# Swaps in a nanobody against a DUF3800 protein

The target is a DUF3800 domain-containing protein from Alphaproteobacteria.

Target sequence: MPLHAVISQRRIALFEAWKADSFQQVQVENIEDLRRHAFLDDLDLEVETEKSGRRSLKNAIVVRRDGNPDTNASVWVRASYSGYQKAWLGFVKQVYKIDAKPADLAGYNIDHLLNRARSPGGAGFIRIEAINDQVNQAWGRMFEKAASNPEFYANQERYGRKLSWLIAAKLMGQMPPRGPSDQQGINRLVSFFNSQGMAQDNPREGLTNMLEFAYRFR

Starting nanobody, numbered sequentially rather than by an antibody scheme: QVQLVESGGGVVQAGGSLRLSCAASGSTFQDFDMAWYRQAPGNVRRLVAGIFANGRGASYEDSVRGRFTISRDNAENTVSLQMNSLKPEDTAIYYCNVLGGAHLRTDDGPSWGQGTQVTVSS

Structure prediction before any mutation:
Amino acid sequence: MPLHAVISQRRIALFEAWKADSFQQVQVENIEDLRRHAFLDDLDLEVETEKSGRRSLKNAIVVRRDGNPDTNASVWVRASYSGYQKAWLGFVKQVYKIDAKPADLAGYNIDHLLNRARSPGGAGFIRIEAINDQVNQAWGRMFEKAASNPEFYANQERYGRKLSWLIAAKLMGQMPPRGPSDQQGINRLVSFFNSQGMAQDNPREGLTNMLEFAYRFR
Amino acid sequence: QVQLVESGGGVVQAGGSLRLSCAASGSTFQDFDMAWYRQAPGNVRRLVAGIFANGRGASYEDSVRGRFTISRDNAENTVSLQMNSLKPEDTAIYYCNVLGGAHLRTDDGPSWGQGTQVTVSS
Repeated sequence: MPLHAVISQRRIALFEAWKADSFQQVQVENIEDLRRHAFLDDLDLEVETEKSGRRSLKNAIVVRRDGNPDTNASVWVRASYSGYQKAWLGFVKQVYKIDAKPADLAGYNIDHLLNRARSPGGAGFIRIEAINDQVNQAWGRMFEKAASNPEFYANQERYGRKLSWLIAAKLMGQMPPRGPSDQQGINRLVSFFNSQGMAQDNPREGLTNMLEFAYRFR
Repeated sequence: QVQLVESGGGVVQAGGSLRLSCAASGSTFQDFDMAWYRQAPGNVRRLVAGIFANGRGASYEDSVRGRFTISRDNAENTVSLQMNSLKPEDTAIYYCNVLGGAHLRTDDGPSWGQGTQVTVSS
């Protein structure tokens, strides 16, 4: 299977899972939390370890269940770990049997689904995926503008660590608004989610509140 | 199943004060970050103020900072919003829910209550 087909199929699978159940975790606080989310069926949890300084740390963790890897396998990295492209390529080789090189990722960034600034000090593990490079960079710039609001990143464990309207838009290749007052940008995202059958989920309200919380709460 | 009931709204002149209350049933209230939202006609519900679990602080949107105070009483399972120096633009239906409730889909958190109307006359 071509690498780009894997990237596309994984993106769609995660988006469809989120549509069915909005509690899709993209960050966990520790390995024990990750095991709780992973242990519903017979599961082989494979661990990639990279030593750092005076002690060995688990920096990348592959979660895998039997069945379709697009829905049943994922890779998570410690927020402080910089080797996430290597971890993702290793995950694809292990799970999909594709021996890809960094050059095969042209047009994509391997990046955290949740902005790393949401885990200051490198605590916890964040799910990584391949994201369109222009989209990923645009969302990164938008989140940098919002980074002065620590409450946006530190709020509720239950709700602050799951896939959100903004992460879902980024995952599906949608460009961000230029800011919280960019109504044309917000309207484009609302139209996207409506085209995905989500009109009854009130995307305008969700997007508006995520953006306002990010920029206007202190 | 959590039930949320808002109260304390009314009609008040500009510069006046009101205190809103949100009663929650169920044992999970103290574990949730809670918030007040408001909805003016023709608009979505918008976050006004949030209060973090276990007294870890509160946050306010810019237009109400210094005028509104959110508080909670975990023993009584209530969240309150003290609103001072009210302005006509504060006119809205006020709702409480979990912080993040507006960007959740309907099956993720407590159902929205009926809200409580606040009307500020000039």

All structures and binding effects here are predicted, not measured.

## Design 1: A58G/S59P/G100W/L104V

A58G/S59P/G100W/L104V is strongly disfavored by the calculation, so the starting nanobody remains the incumbent, the best design so far. In its CDR2, S59 hydrogen-bonds to the backbone of target R218, and in CDR3, L104 rests against target Y159. Proline removes the hydroxyl and valine shortens the reach. Either could matter, but the variant has no reliable pose to inspect.

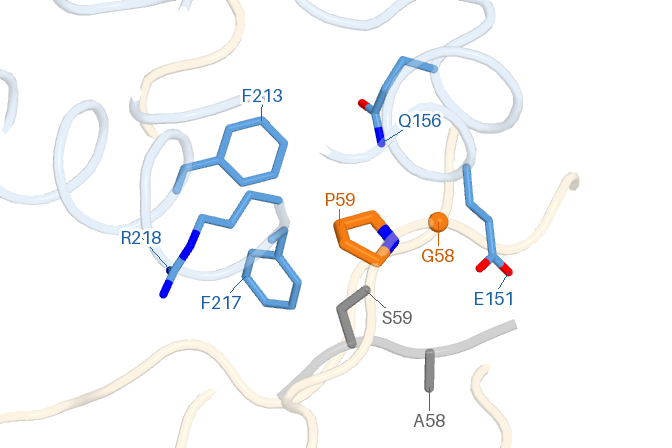
S59P and A58G near target F213, F217 and R218, with old side chains gray, new ones orange and target residues blue. These views use one predicted model apiece and draw its polar contacts as dashes; a bond that most other predictions lack is treated as absent in the text.

## Design 2: G50I/F52L/A58L/D108Y

G50I/F52L/A58L/D108Y is expected to hurt badly. In the incumbent, CDR2's F52 lies against target E151 and N155, while CDR3's D108 hydrogen-bonds to target S22. The variant replaces both and adds bulk at two small CDR2 positions. It cannot be placed with confidence, so lost contacts and crowding are both possible causes.

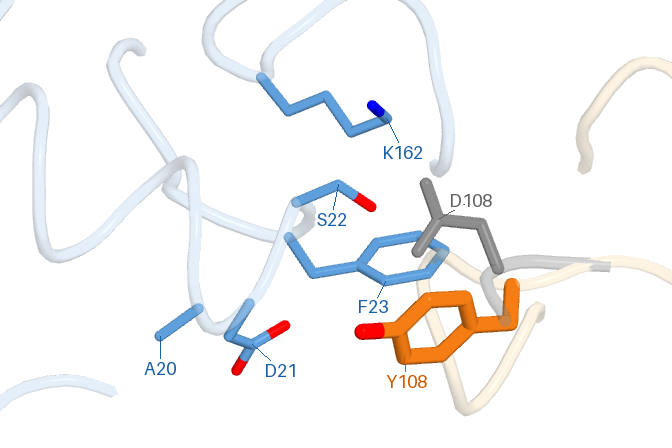
D108Y, laid onto the incumbent's pose, near target S22, F23 and K162.

## Design 3: S59G/L99F/H103L/D107N

The calculation favors S59G/L99F/H103L/D107N, and all four swaps carry forward in the new incumbent. In CDR3, L99 only grazes the target, whereas F99 settles among target F152, Y159, F213 and F217. L103 gives up the histidine's backbone hydrogen bond to target W165, but keeps M210 and adds N209 and F213.

Binder G59 loses the serine's bond to target R218, and N107 makes no lasting contact. Better filling of an aromatic, nonpolar patch plausibly outweighs the losses, though no swap is tested alone.

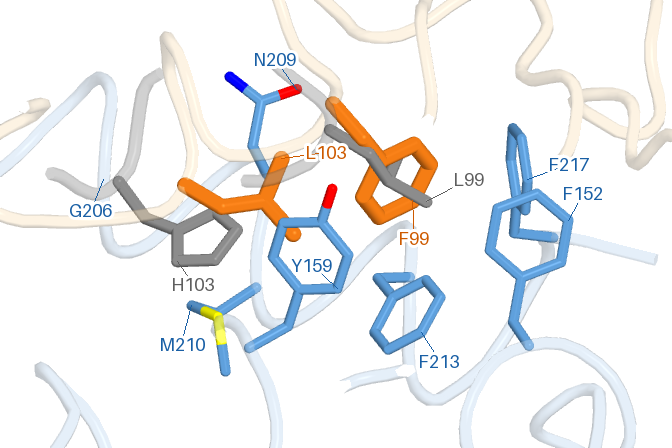
H103L and L99F among target F152, Y159, N209, M210, F213 and F217.

## Design 4: F52S/F99Y/A102G

F52S/F99Y/A102G is heavily disfavored, and no dependable complex emerges. Serine removes the binder ring that meets target F152, tyrosine brings a hydroxyl to the aromatic patch, and glycine deletes a methyl group beside target E205. Together they probably weaken the nonpolar fit.

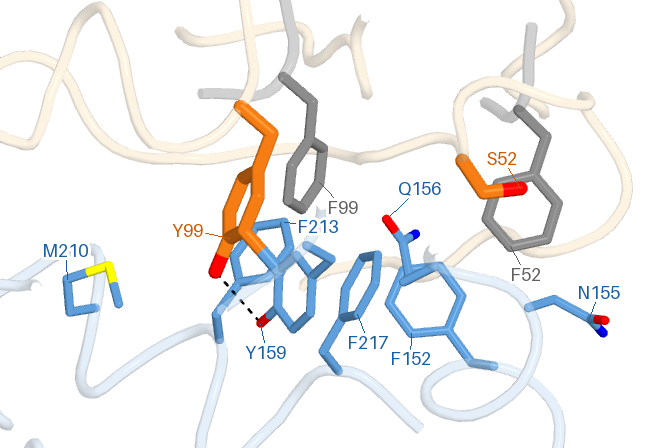
F99Y and F52S near target F152, N155, Y159 and F213.

## Design 5: G59N/F99Y/D108S

The calculation strongly disfavors G59N/F99Y/D108S. Binder N59 gains a hydrogen bond to target N155, and position 108 stays marginal. Y99, however, keeps target Y159 while losing F152, F213 and F217. Burying a hydroxyl without a partner is costly, which may explain the ring's retreat.

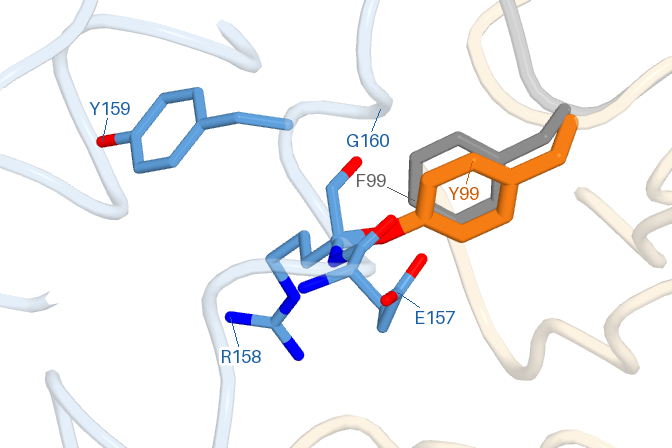
F99Y, with the old binder laid onto the new pose, near target E157, R158 and Y159.

## Design 6: F99L/G100K/T106Q

F99L/G100K/T106Q is expected to hurt greatly. Back as leucine, binder position 99 merely brushes target F213, and K100 finds no steady partner. Q106 trades the threonine's hydrogen bond to target S22 for contact with E205 and G206. The nanobody shifts, and its L103 leaves target N209 and M210, suggesting that the ring at 99 may help seat the loop.

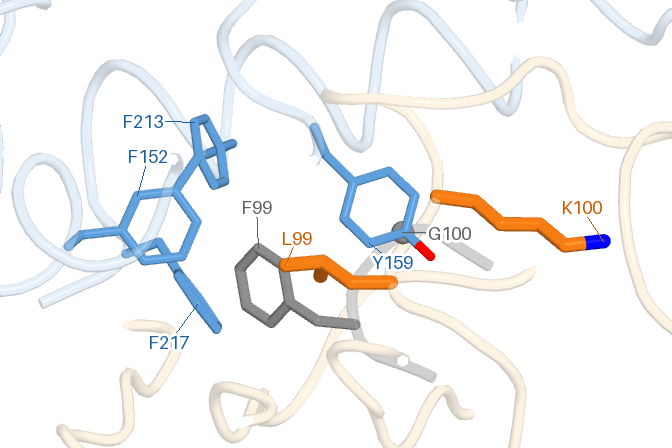
F99L and G100K near target F152, Y159, F213 and F217.

## Design 7: D33L/G50A/L104F

D33L/G50A/L104F is expected to help, and it becomes the incumbent with all three swaps retained. In CDR1, D33 touches target Y159, whereas L33 lies against F152, N155 and Q156. In CDR2, A50 reaches target F152 and F217, where glycine offers almost nothing. In CDR3, the loosely engaged L104 becomes a phenylalanine that fits against target Y159, K162 and S164, with a backbone hydrogen bond to W165.

Other binder residues adjust: F32 takes up target Y159, F99 exchanges Y159 and F217 for Q156, and D108 bonds to S22. The gain probably reflects broader nonpolar coverage, and the credit belongs to the set.

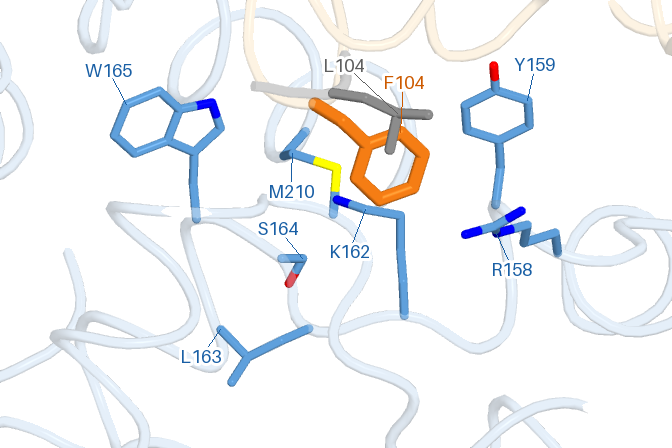
L104F beside target Y159, K162, S164 and W165.

## Design 8: A102R/L103G/T106S/D108S

A102R/L103G/T106S/D108S is disfavored against the new incumbent. Binder R102 only skims target E205, despite their opposite charges, while S106 stays by target D201. G103 makes a backbone bond to target N209 but has no side chain for M210 and F213. S108 loses the aspartate's salt bridge to target K162 and its hydrogen bonds. The binder's unchanged F104 also leaves its site, so the loop appears to depend on mutually supporting contacts.

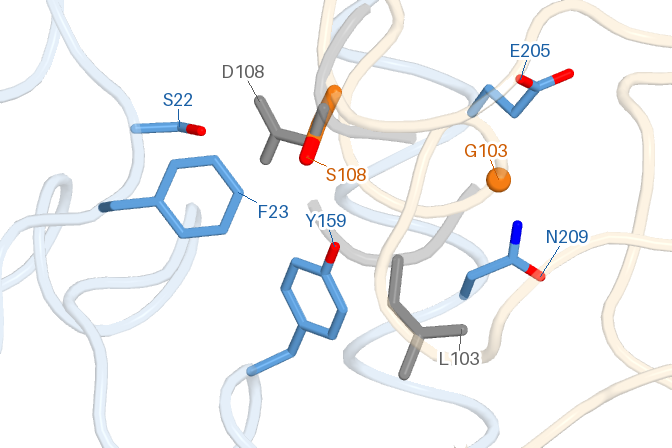
L103G and D108S, with the old binder laid onto the new pose, near target S22, F23 and N209.

## Design 9: L33N/F99L/A102Y/R105I

By a wide margin, the calculation disfavors L33N/F99L/A102Y/R105I, finding no trustworthy pose. The incumbent's R105, in CDR3, hydrogen-bonds to the backbone of target W18 and K19, lies along W165 and M198, and pairs with D201. Isoleucine can supply neither the charge nor those bonds. The swaps at 33 and 99 also alter partners of target F152, so the cause may be shared.

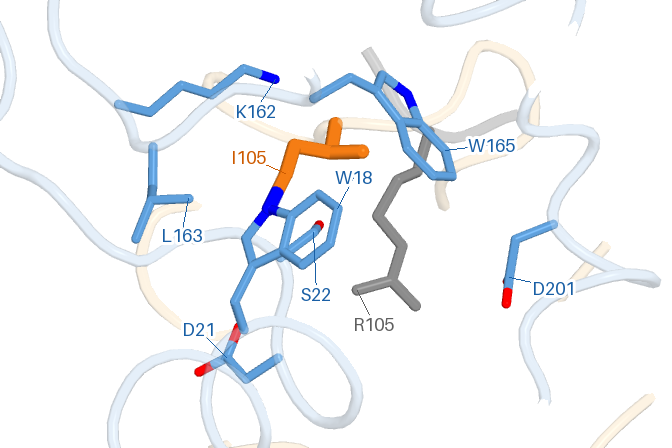
R105I near target W18, S22, W165 and D201.

## Design 10: A58W/R105T/D108I

A58W/R105T/D108I is expected to hurt severely. It removes the binder charges that pair with target D201 and K162, and puts a large ring at the fringe of target F152. Losing the salt bridges is a plausible cause, but the placement is too uncertain to confirm it.

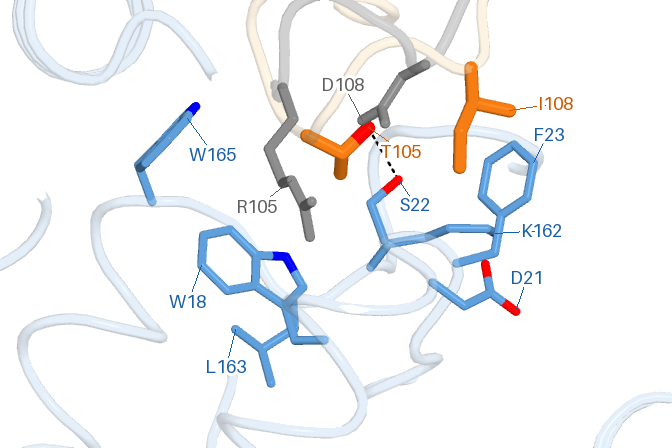
R105T and D108I near target W18, S22, F23 and K162.

## Design 11: F52S/F99Y/A102G/F104G

F52S/F99Y/A102G/F104G is strongly disfavored and yields no credible complex. It repeats design 4's swaps and also strips away the binder ring facing target Y159, K162 and S164. The presence of L33 and A50 in the binder evidently cannot compensate for altering so many aromatic residues.

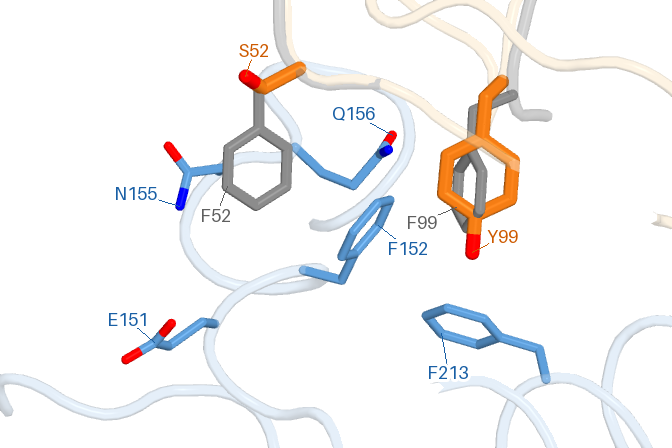
F99Y and F52S, laid onto the incumbent's pose, near target E151, F152, Q156 and F213.

## Design 12: L33N/L103G/D108S

The calculation sharply disfavors L33N/L103G/D108S. Binder N33 leaves the surface around target F152, S108 has no stable partner, and G103 bonds through its backbone to target S22 instead of covering M210 and F213. The binding position changes, and even framework V44 loses target R204 and E205. The replaced side chains probably help orient the whole nanobody.

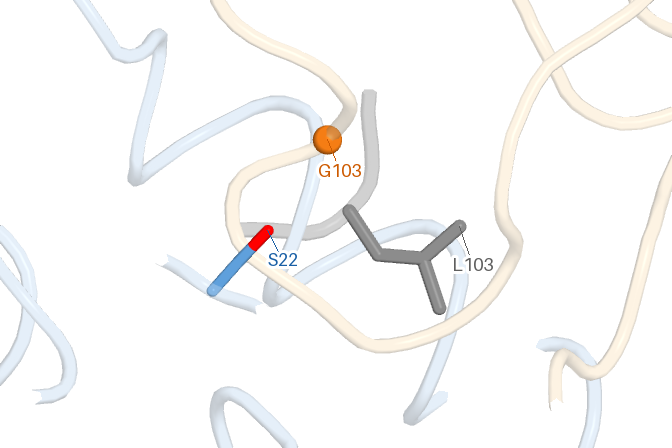
L103G near target S22, with the old binder laid onto the new pose.

## Design 13: F52L/L103N/R105D

F52L/L103N/R105D is expected to hurt a great deal. No reliable pose results, so the reasoning rests on the incumbent. There, aspartate at binder position 105 would face the like charge of target D201, asparagine at 103 would set an amide against nonpolar M210 and F213, and leucine at 52 would offer F152 no ring.

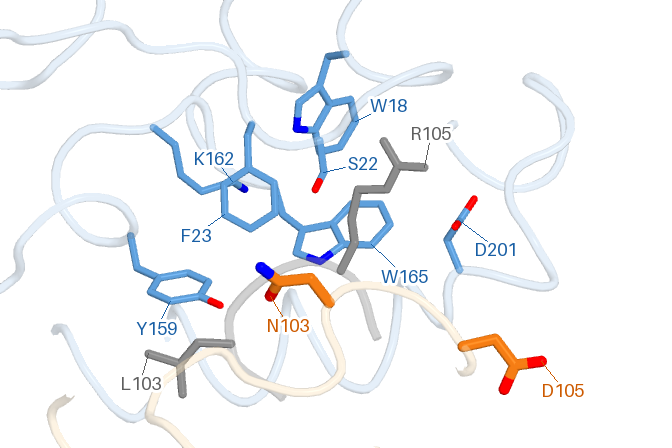
R105D and L103N, laid onto the incumbent's pose, near target W18, W165 and D201.

## Design 14: A102E/L103I/F104Y

A102E/L103I/F104Y is heavily disfavored by the calculation. Binder E102 leaves target E205, perhaps through charge repulsion. I103 meets target S164 rather than N209, M210 and F213, and Y104 only grazes W165. The disturbance extends to binder R105, which loses its salt bridge to target D201.

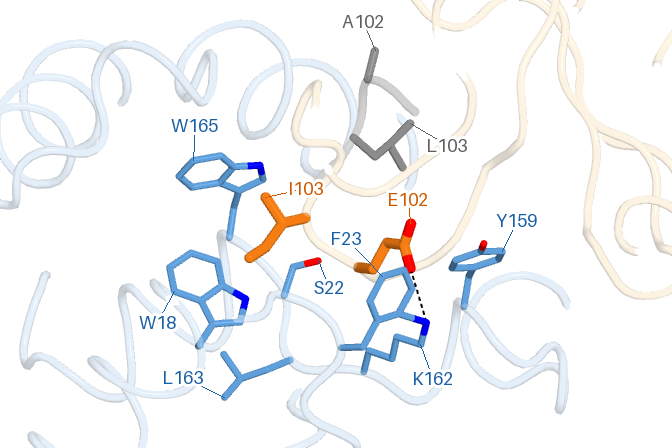
L103I and A102E, with the old binder laid onto the new pose, near target Y159, K162 and W165.

## Design 15: F32L/A102N/T106N

F32L/A102N/T106N is expected to hurt. In CDR1, L32 loses the phenylalanine's contact with target Y159. Binder N102 hydrogen-bonds to target E205 but forfeits the backbone bond to N209, and N106 loses the threonine's bond to the backbone of D201. The new polar contact apparently does not repay these losses.

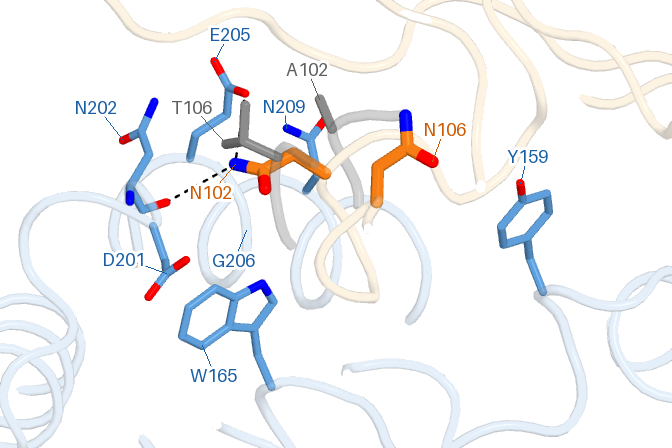
A102N and T106N near target D201, E205 and N209.

## Design 16: F99Y/R105L/T106S

The calculation strongly disfavors F99Y/R105L/T106S and leaves its pose unresolved. Serine preserves a hydroxyl at binder position 106. The likelier causes are leucine at 105, which cannot reproduce arginine's polar bonds, and the added hydroxyl at 99, near target F152 and F213.

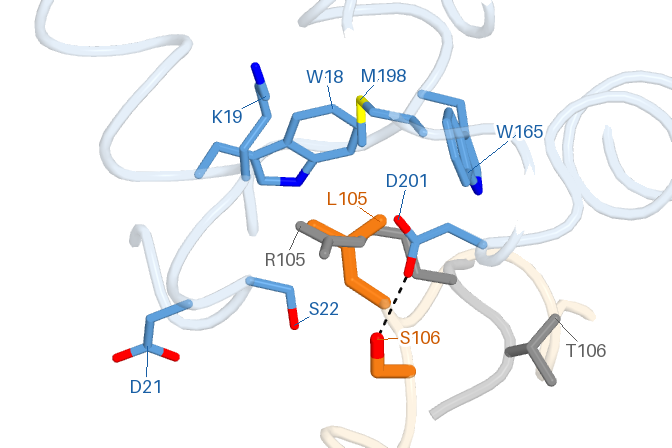
R105L and T106S near target W18, K19, M198 and D201.

## Design 17: I51L/L103I/F104L/T106I

I51L/L103I/F104L/T106I is expected to hurt badly. Binder I51, in CDR2, has no lasting target contact to lose. The other swaps move a branch point beside target M210, remove the ring against Y159, and delete a hydroxyl near D201. Shape may matter as much as hydrophobicity, although without a convincing pose the contacts cannot settle this.

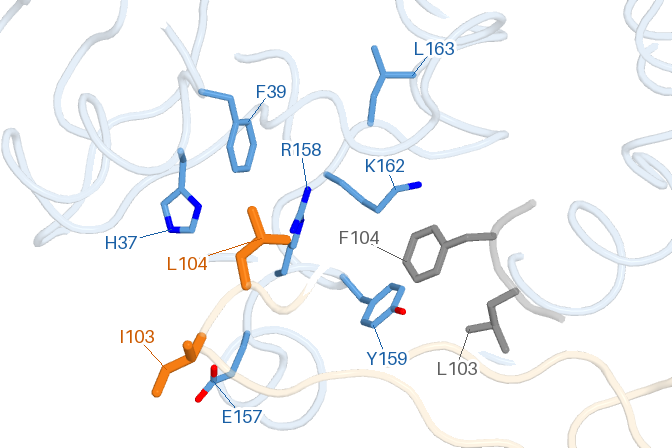
F104L and L103I, laid onto the incumbent's pose, near target R158, Y159 and K162.

## Design 18: A58G/L103A/F104G/D108E

A58G/L103A/F104G/D108E is disfavored. Binder position 58 stays peripheral, while A103 and G104 surrender the larger residues' packing. E108 keeps a hydrogen bond to target S22, but loses K162 and approaches the negative D21. These changes fit a setback, but do not explain why it is milder than that of the more conservative design 17.

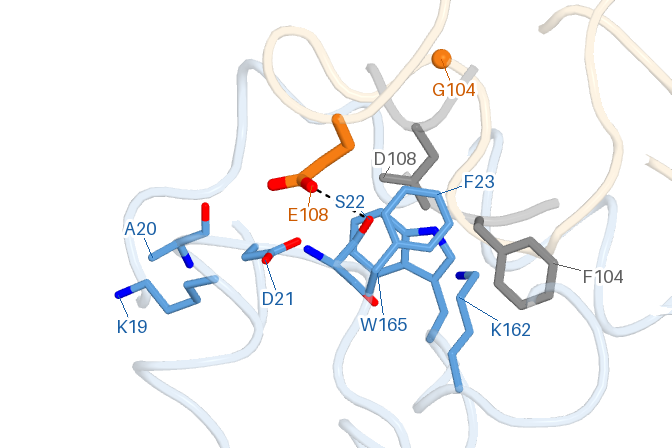
D108E and F104G near target D21, S22, K162 and W165.

## The resulting nanobody

Design 7 is the overall best. It carries D33L/G50A/S59G/L99F/H103L/L104F/D107N, is favored over the start, and has a confidently predicted interface.

Final sequence: QVQLVESGGGVVQAGGSLRLSCAASGSTFQDFLMAWYRQAPGNVRRLVAAIFANGRGAGYEDSVRGRFTISRDNAENTVSLQMNSLKPEDTAIYYCNVFGGALFRTNDGPSWGQGTQVTVSS

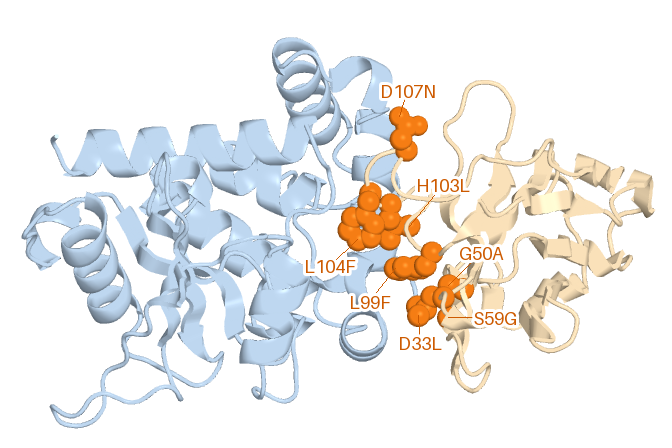
The final complex, with the target pale blue, the binder pale orange and side chains that differ from the start as orange spheres.

## What this target wants from a binder

The predictions favor nonpolar coverage of target F152, M210, F213 and F217, supplied by binder L33, L47, A50, F52, F99 and L103. They also favor rings at binder positions 32 and 104 against target Y159, and a small alanine at 102 beside target E205. Because swaps come in groups, each individual preference is an inference.

Around this core, the favored design matches polar groups. Binder R105 engages target D201 and the backbone of W18 and K19, T106 bonds to the backbone of D201, and D108 meets S22 and K162. The unswapped framework contributes too: its R45 and R46 pair with target E205 and E212, while its Y60, D62 and R65 bond to the target's backbone at R216 or R218.

The predictions argue most consistently against replacing binder F52 or R105, or exchanging F99 for tyrosine or leucine, since every design doing so is strongly disfavored. They also discourage shrinking or reshaping L103 and F104, making positions 33 or 103 polar, and replacing A102 or D108.